Biochemist: What surface does the binder cover on this RimJ/RimL family N-acetyltransferase?

The target sequence is MLKLVTDRLLIAALDLENFKLYIEDTAKLEKNLGVKVTGRELSSEIKEIFTKPYHKALNDKENYLWYTNWQIILKDENKIIGGITFKGPVNRKGEVEVGYGIDQDYQNKGYMTETLSTIIKWSFSQNKVKIVTAETNKDNKASQRVLEKVGMKKYKEEEKTFWYKIEKTTKRGVRL

The starting minibinder, 63 residues long, is MKKLSPEALKEIKALSKSFLRYDGNANQREIDRFIAYAHSVLKEKGHDVTEEQLREEFRKYRS

Here is the predicted structure of the unmutated complex.
């Protein structure tokens, strides 16, 4: 199971077995990961939201990292505090889109910035990935601030949302 | 505007936090779907909550 390491966090991409546990039995997932058992349970809506990505991962196991949930683990508390999901594998333009969430009690502590910075770096190490994108509502100033802090730039405006992107730096972009 | 009961506020808090843990950067269409779902759940449990009241409470949990 892939884990990215930061100063304060482990960012764990759930393998297929653990992704199934995440949907079906969160306490068993927490035990399986060796983290604090919180008693938190997914709502039926959230379970349904993850059912389709789980089946996509089963049917495209070579790309499962782009469908699974990545758990954000705070080392000091040995606790899952949030998650990252990609919205599918890289497209023909070299783009991947990221969604993310963190428990309210852990917001405004730099954890999401630390996570997204690491996820972006990992994404650019992957074959054909050139651009990471994210969409967020115009009234979600906290999300906009996080995206700006990780170096993403607003590039498209819709009625109620902004789109942000960051492009992989290449040697062709270095002045010679 | 009617004051929301403590029981309704507790349910709205739980539903909102659960959703935002998974989709903290949700776009408007994703929010609208969540609001419709959450409103249905609250109504089924007998809470007198409008979608507008629910949206206002939900906004409190986005940072």
């Amino acid at each position: 199971m892939l884990k990215l390491v930061t100063d304060r966090l482990l960012i764990a991409a759930l393998d297929l077995e653990n992704f199934k546990l995440y949907i079906e039995d969160t306490a068993k997932l927490e035990k399986n990961l060796g983290v604090k058992v919180t008693g938190r349970e997914l709502s039926s809506e959230i379970k349904e939201i993850f059912t389709k990505p789980y089946h996509k991962a089963l049917n495209d196991k070579e790309n499962y990292l782009w469908y699974t949930n990545w758990q954000i683990i705070l080392k000091d508390e040995n606790k899952i505090i949030g998650g990252i999901t990609f919205k599918g594998p890289v497209n023909r333009k070299g783009e991947v889109e990221v969604g993310y969430g963190i428990d309210q009690d852990y917001q405004n502590k730099g954890y999401m910035t630390e996570t997204l910075s690491t996820i972006i770096k990992w994404s650019f190490s992957q074959n054909k990935v050139k651009i990471v994108t994210a969409e967020t509502n115009k009234d979600n100033k906290a999300s906009q601030r996080v995206l700006e802090k990780v170096g993403m730039k607003k590039y498209k405006e819709e009625e109620k949302t902004f789109w942000y992107k960051i492009e992989k730096t290449t040697k062709r972009g270095v002045r010679l | 505007m009617k004051k929301l009961s403590p029981e309704a506020l507790k349910e709205i808090k739980a539903l909102s936090k659960s959703f935002l843990r998974y989709d903290g950067n949700a776009n408007q269409r994703e929010i609208d779907r969540f609001i419709a779902y959450a409103h249905s759940v609250l109504k089924e449990k007998g809470h007198d909550v409008t979608e507008e009241q629910l949206r206002e409470e939900f906004r409190k949990y986005r940072s």

Structural biologist: Its three helices and a connecting loop cover a hydrophobic patch around the target's Ile46 and Phe50, exposed strand backbone at Tyr100, and a polar rim that includes Glu45, Asp103 and Asp139. All structures and binding effects here are computed, with no binder made or assayed.

Biochemist: The first round is G24N/S63M. What happens?

Structural biologist: It ranks worse than the start, which remains the incumbent, our best design so far. Asn24 keeps glycine's backbone hydrogen bonds to target Tyr100 and Asn140, but neighboring binder Asn25 loses its backbone pairing with Tyr100. Met63, like serine, only grazes the target. The loop may need glycine's flexibility, though neither substitution is isolated.

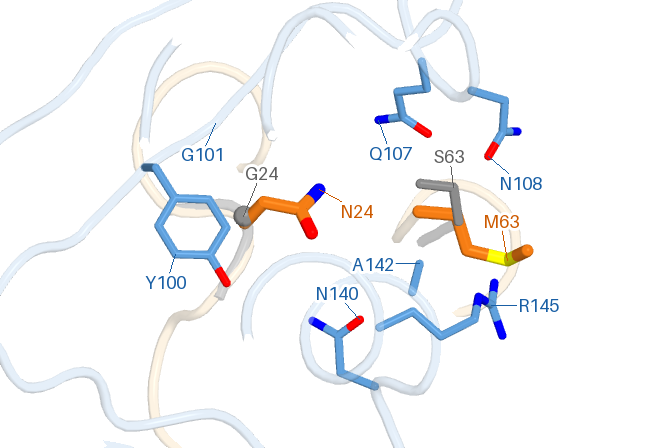
G24N/S63M near target Tyr100, Asn140 and Ala142, with old side chains gray, new ones orange and target residues blue. Only one of the repeated predictions is pictured each time, with dashes for its possible hydrogen bonds; the text follows the consensus of the predictions, so the two can differ.

Biochemist: How does N27S/R62W fare?

Structural biologist: Predicted binding is much weaker. Binder Asn27 normally hydrogen-bonds to target Glu135, and Arg62 forms a salt bridge with target Asp139. Serine may be too short, and tryptophan lacks the charge, but the variant cannot be placed reliably, so its contacts are unknown.

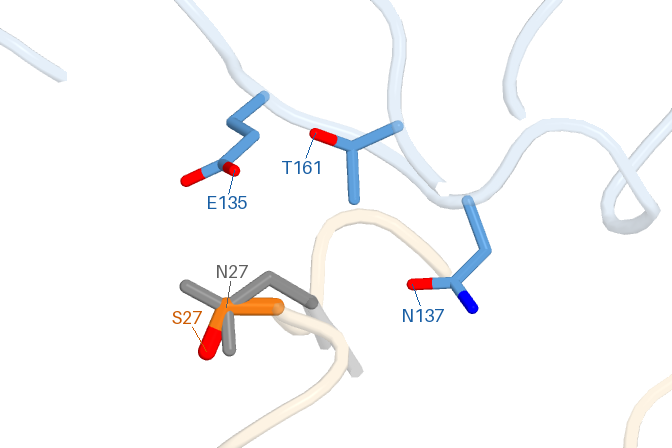
N27S overlaid on the earlier pose, near target Glu135, Asn137 and Thr161.

Biochemist: And Y22W/E30G?

Structural biologist: It scores far below the incumbent, with no dependable pose. The binder's Tyr22 ordinarily nestles against the target's own Tyr22, Leu42, Ile46 and Phe50, while Glu30 pairs with target Lys87. Tryptophan might crowd that patch, and glycine both removes the charge and tends to destabilize a helix.

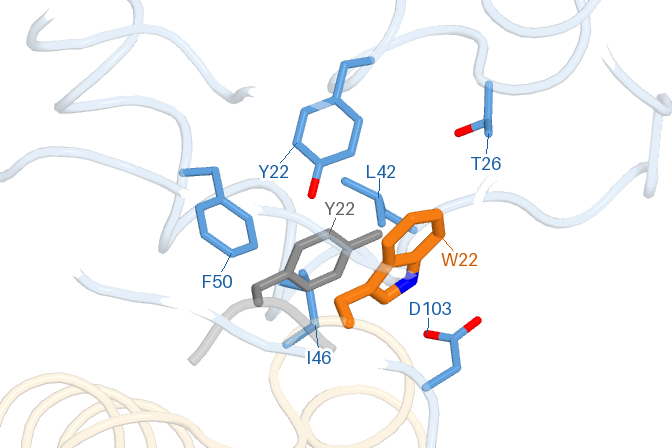
Y22W beside target Tyr22, Leu42, Ile46 and Phe50.

Biochemist: What does K17L/Y37N do?

Structural biologist: The ranking is about level, so the incumbent stays. Leu17 lies against target Gln104 as lysine does. Asn37 gives up tyrosine's hydrogen bond to target Ser44 and hardly reaches Glu45, but binder Val41 now meets that glutamate, perhaps compensating.

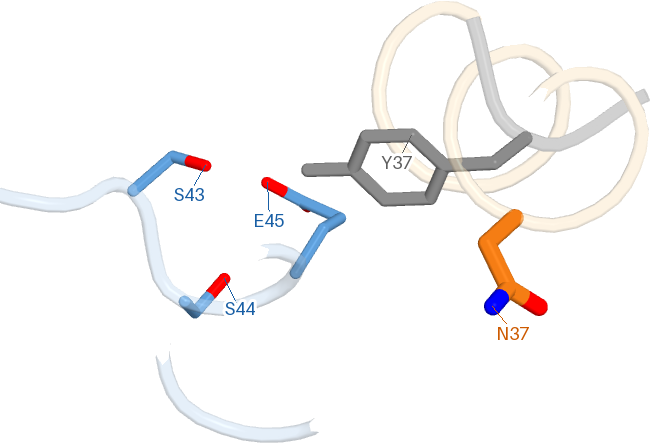
Y37N beside target Ser43, Ser44 and Glu45.

Biochemist: What about R21F/Y22H?

Structural biologist: The predicted effect is strongly negative, and the binder's placement becomes uncertain. In the incumbent, Arg21 touches target Arg40 and Gly82 and forms a salt bridge with Asp103. Phenylalanine cannot make that bridge, and His22 offers the hydrophobic patch a smaller, more polar ring. Either could contribute.

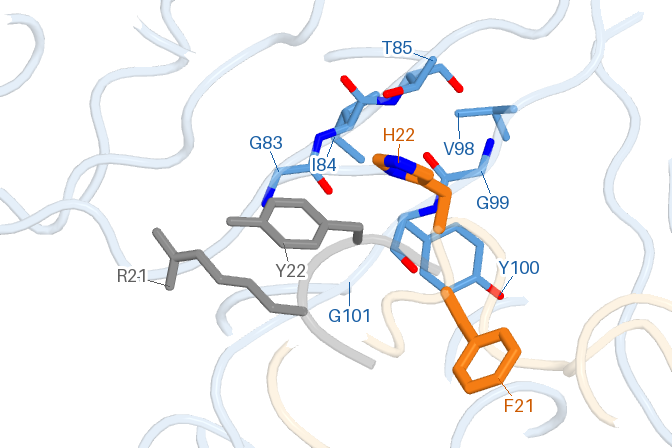
R21F/Y22H overlaid on the earlier pose, near target Ile84, Val98 and Tyr100.

Biochemist: Where does F34V/Y37H land?

Structural biologist: It ranks far worse, with no trustworthy pose. The old contacts explain little: Phe34 only brushes target Glu45, and Tyr37 has already proved replaceable. Valine's poor fit to helices might disturb the binder's second helix, but that is conjecture.

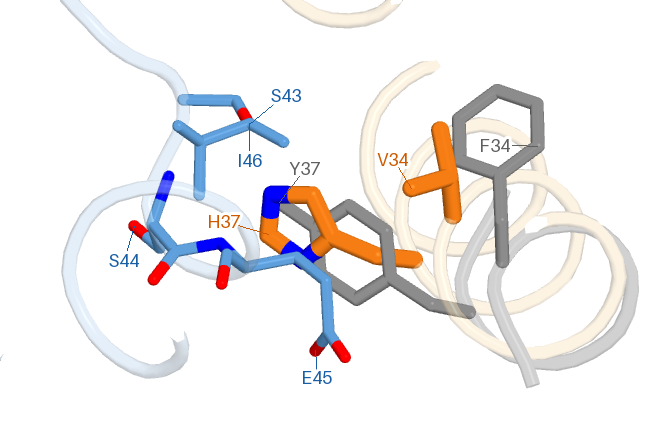
F34V/Y37H near target Ser44, Glu45 and Ile46.

Biochemist: The next round is K17H/R62K. How does it compare?

Structural biologist: By the model, it is far less likely to bind, and its pose is unresolved. The incumbent's contacts at these positions are with target Gln104 and Asp139. Lys62 preserves the positive charge, so either arginine's shape matters there or His17 is poorly tolerated.

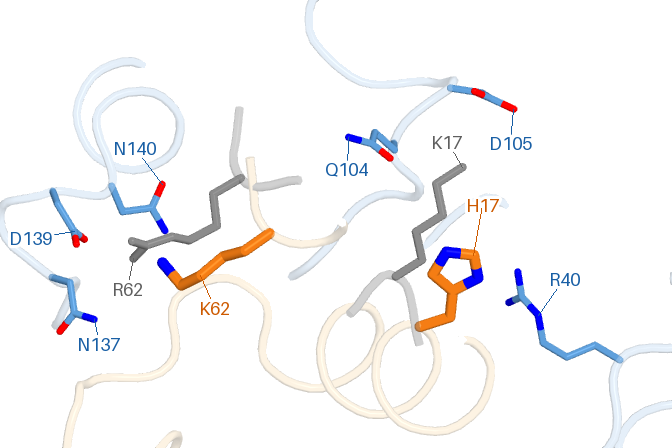
K17H/R62K near target Gln104, Asp105 and Asp139.

Biochemist: And K17Q/R21N?

Structural biologist: Predicted binding is essentially unchanged, and the pair is not kept. Gln17 adds a hydrogen bond to target Gln104. Asn21 loses the salt bridge to target Asp103, but removes a positive charge near Arg40 and hydrogen-bonds to the backbone of Ile102 and Gln104. These gains and losses may cancel.

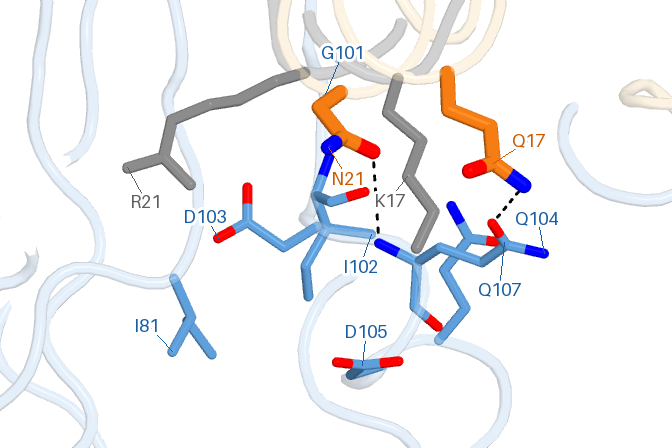
K17Q/R21N beside target Ile102, Asp103 and Gln104.

Biochemist: What comes of R21E/R59E?

Structural biologist: It scores below the incumbent. Glu21 reverses arginine's situation, forming a salt bridge with target Arg40 while facing a like charge at Asp103. Glu59 brings a negative charge close to target Asp139, which Arg59 scarcely contacts. The repulsions plausibly outweigh the new attraction.

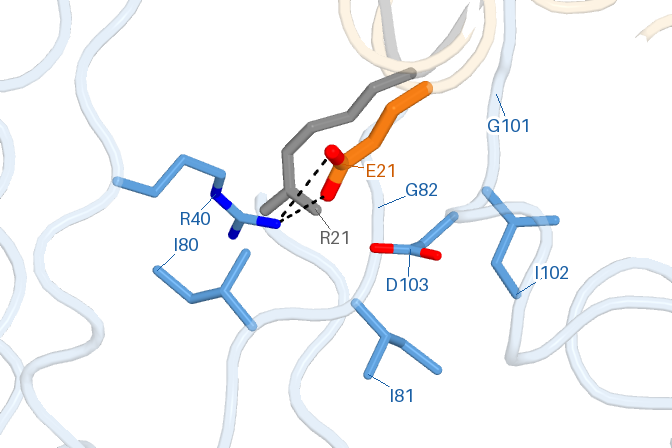
R21E near target Arg40, Gly82 and Asp103.

Biochemist: How about R21E/N25S?

Structural biologist: The predicted effect is negative, and no reliable pose emerges. Glu21 may again conflict with target Asp103. The binder's original Asn25 hydrogen-bonds to the backbone of target Tyr100 and Glu135, a span that serine's short hydroxyl side chain probably cannot cover.

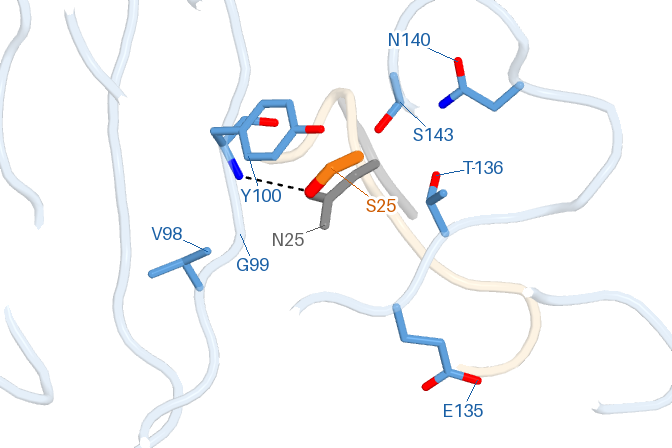
N25S near target Val98, Tyr100 and Glu135.

Biochemist: What does S18E/F34H do?

Structural biologist: Predicted binding is much stronger, and this becomes the incumbent. Ser18 and Phe34 make only glancing contacts. Glu18 reaches target Ser43, hydrogen-bonding to its side chain and backbone, and rests against Ile46. His34 lies against target Glu45 and hydrogen-bonds to it, which phenylalanine's ring cannot do. Together they appear to outweigh Glu18's proximity to the like-charged Glu45, though their shares cannot be separated.

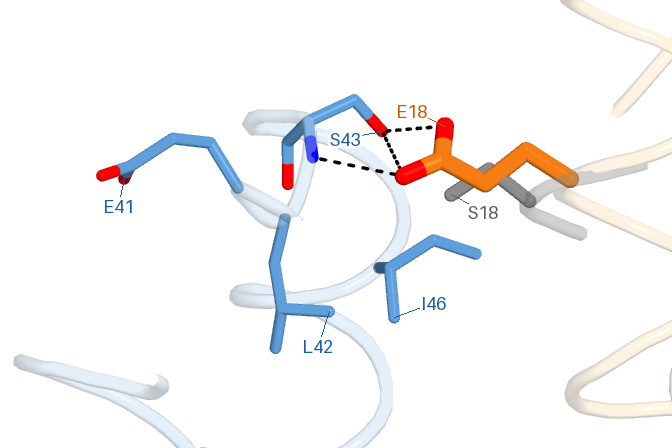
S18E beside target Leu42, Ser43 and Ile46.

Biochemist: From that design, what does Q28W/Y37H give?

Structural biologist: It ranks far worse, without a credible placement. In the incumbent, Gln28 hydrogen-bonds to target Asn137 and touches Lys160, while Tyr37 engages target Ser44 and Glu45. Tryptophan may be too bulky for its polar site. Y37H now appears in two large losses, but never alone.

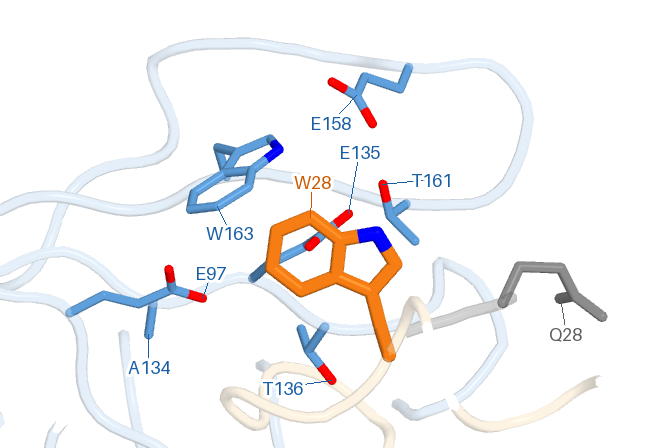
Q28W overlaid on the earlier pose, near target Glu135, Thr161 and Trp163.

Biochemist: And N25W/N27Y?

Structural biologist: The model makes it much less likely to bind and cannot settle its pose. The incumbent's Asn25 bonds to the backbone of target Val98, Tyr100 and Glu135, and Asn27 also bonds to Glu135. Large aromatic rings probably cannot reproduce this close network of small amides.

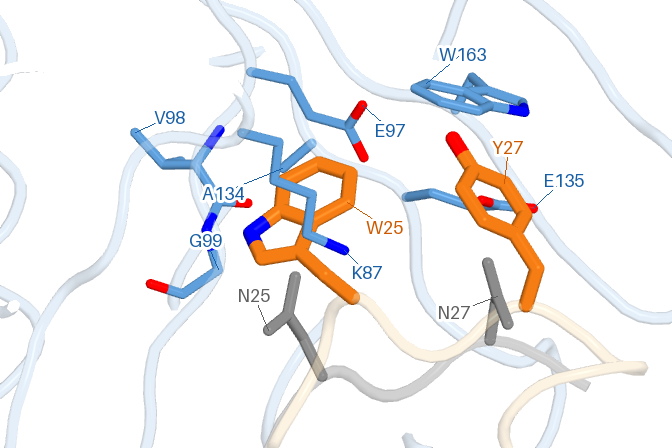
N25W/N27Y overlaid on the earlier pose, near target Lys87, Val98 and Glu135.

Biochemist: How does K17R/R62M fare?

Structural biologist: It scores above the incumbent and replaces it. Arg17 retains lysine's hydrogen bond and packing with target Gln104 and adds a salt bridge to Asp105. Met62 gives up the bridge to target Asp139, but lies along Asp139 and Asn140 while its backbone bonds to Lys141 and Ala142. Binder Arg21 also loses its bridge to target Asp103. The new contacts seem to repay both losses, though either substitution could be responsible.

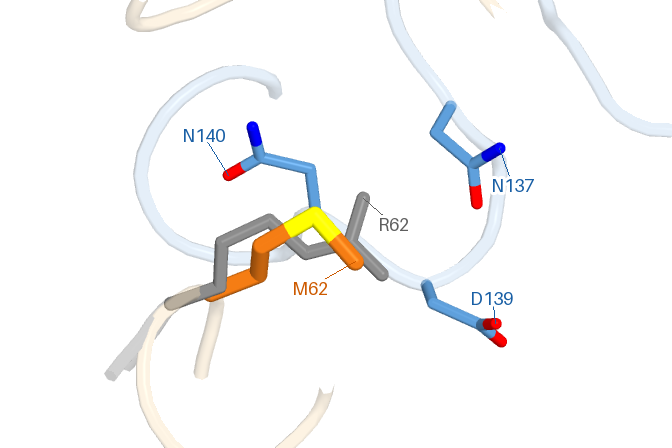
R62M beside target Asn137, Asp139 and Asn140.

Biochemist: With those carried forward, what about R21Y/Y22K?

Structural biologist: The predicted effect is sharply negative, leaving the new contacts undetermined. Arg21 in the incumbent rests on target Gly82, Ile102 and Asp103, where a rigid ring may fit poorly. Lys22 would put a charge in place of an aromatic ring on the hydrophobic patch, which is likely to be costly.

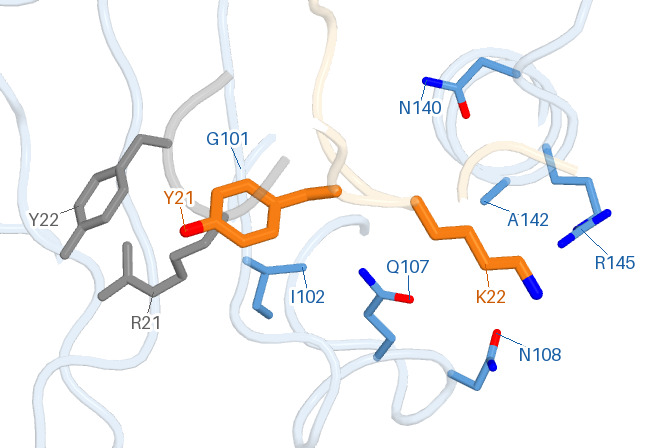
R21Y/Y22K overlaid on the earlier pose, near target Ile102, Gln107 and Asn140.

Biochemist: What happens with L20V/N25E?

Structural biologist: It scores far below the incumbent, with no dependable pose. Leu20 only skims target Gly101 and Ile102, whereas Asn25 is closely bonded to the target's strands. Glutamate is longer and its charged side chain cannot donate hydrogen bonds, which could break that network. Val20 might also unsettle the first helix.

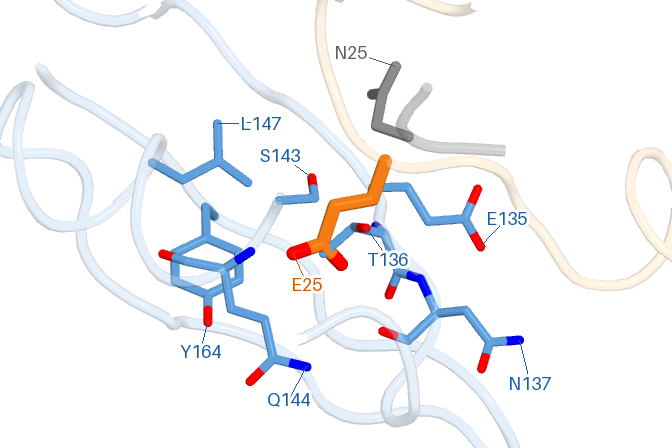
N25E overlaid on the earlier pose, near target Glu135, Thr136 and Ser143.

Biochemist: And Y22H/F58V?

Structural biologist: Predicted binding is weaker. His22 still contacts target Ile46 and Phe50 and hydrogen-bonds to the target's Tyr22, but loses packing against that tyrosine and Leu42. Binder Arg21 regains its bridge to target Asp103, apparently without making up the difference. Position 58 has no consistent target contact either way, so any effect of valine may come through the binder's fold.

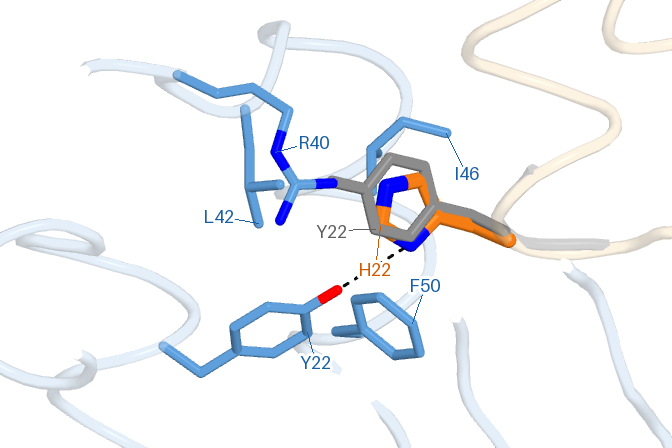
Y22H beside target Tyr22, Leu42, Ile46 and Phe50.

Biochemist: How does G24A/Q28F compare?

Structural biologist: It ranks much worse and cannot be positioned with confidence. Gly24 normally makes backbone bonds to target Tyr100 and Asn140, and even a methyl group might distort that loop. Phe28's side chain cannot supply glutamine's hydrogen bond to target Asn137.

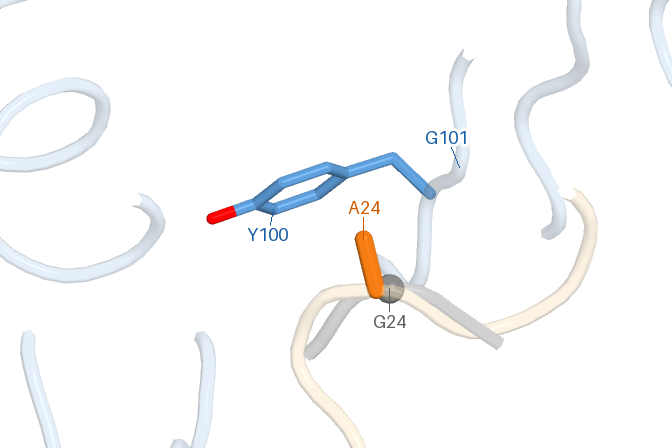
G24A beside target Tyr100 and Gly101.

Biochemist: Which design is best overall?

Structural biologist: The one carrying K17R/S18E/F34H/R62M, which ranks far better than the start and has a confidently predicted interface.

Its sequence is MKKLSPEALKEIKALSREFLRYDGNANQREIDRHIAYAHSVLKEKGHDVTEEQLREEFRKYMS

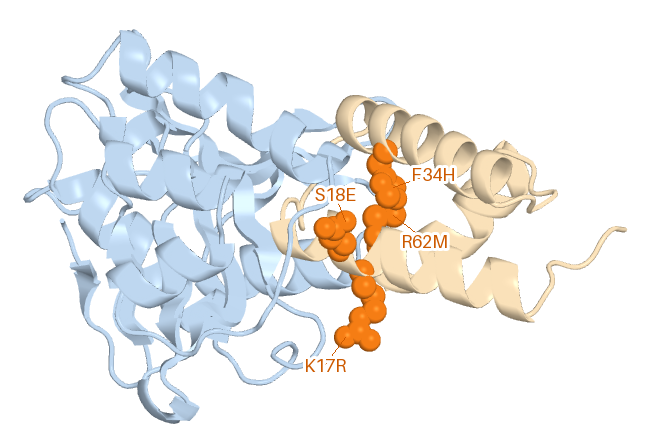
The whole final complex, with the target pale blue, the binder pale orange and the side chains of K17R/S18E/F34H/R62M as orange spheres.

Biochemist: So what does this target want from a binder?

Structural biologist: The predictions favor keeping binder Tyr22 on the hydrophobic patch, and Gly24 and Asn25 against the target's strand at Tyr100. Alongside them, the amides of Asn27 and Gln28 suit target Glu135 and Asn137, and Glu30 complements target Lys87.

The predicted gains come around that center: Glu18 reaching target Ser43, a hydrogen-bonding ring in His34 for target Glu45, a long cation in Arg17 for target Asp105, and a flexible, nonpolar Met62 along target Asp139 and Asn140. Because substitutions come in pairs, each individual preference is an inference.

Binder positions 17, 21 and 37 tolerate some variety. The predictions argue against bulky residues at 24, 25, 27 and 28, against replacing Tyr22, and against acidic side chains facing target Asp103 and Asp139.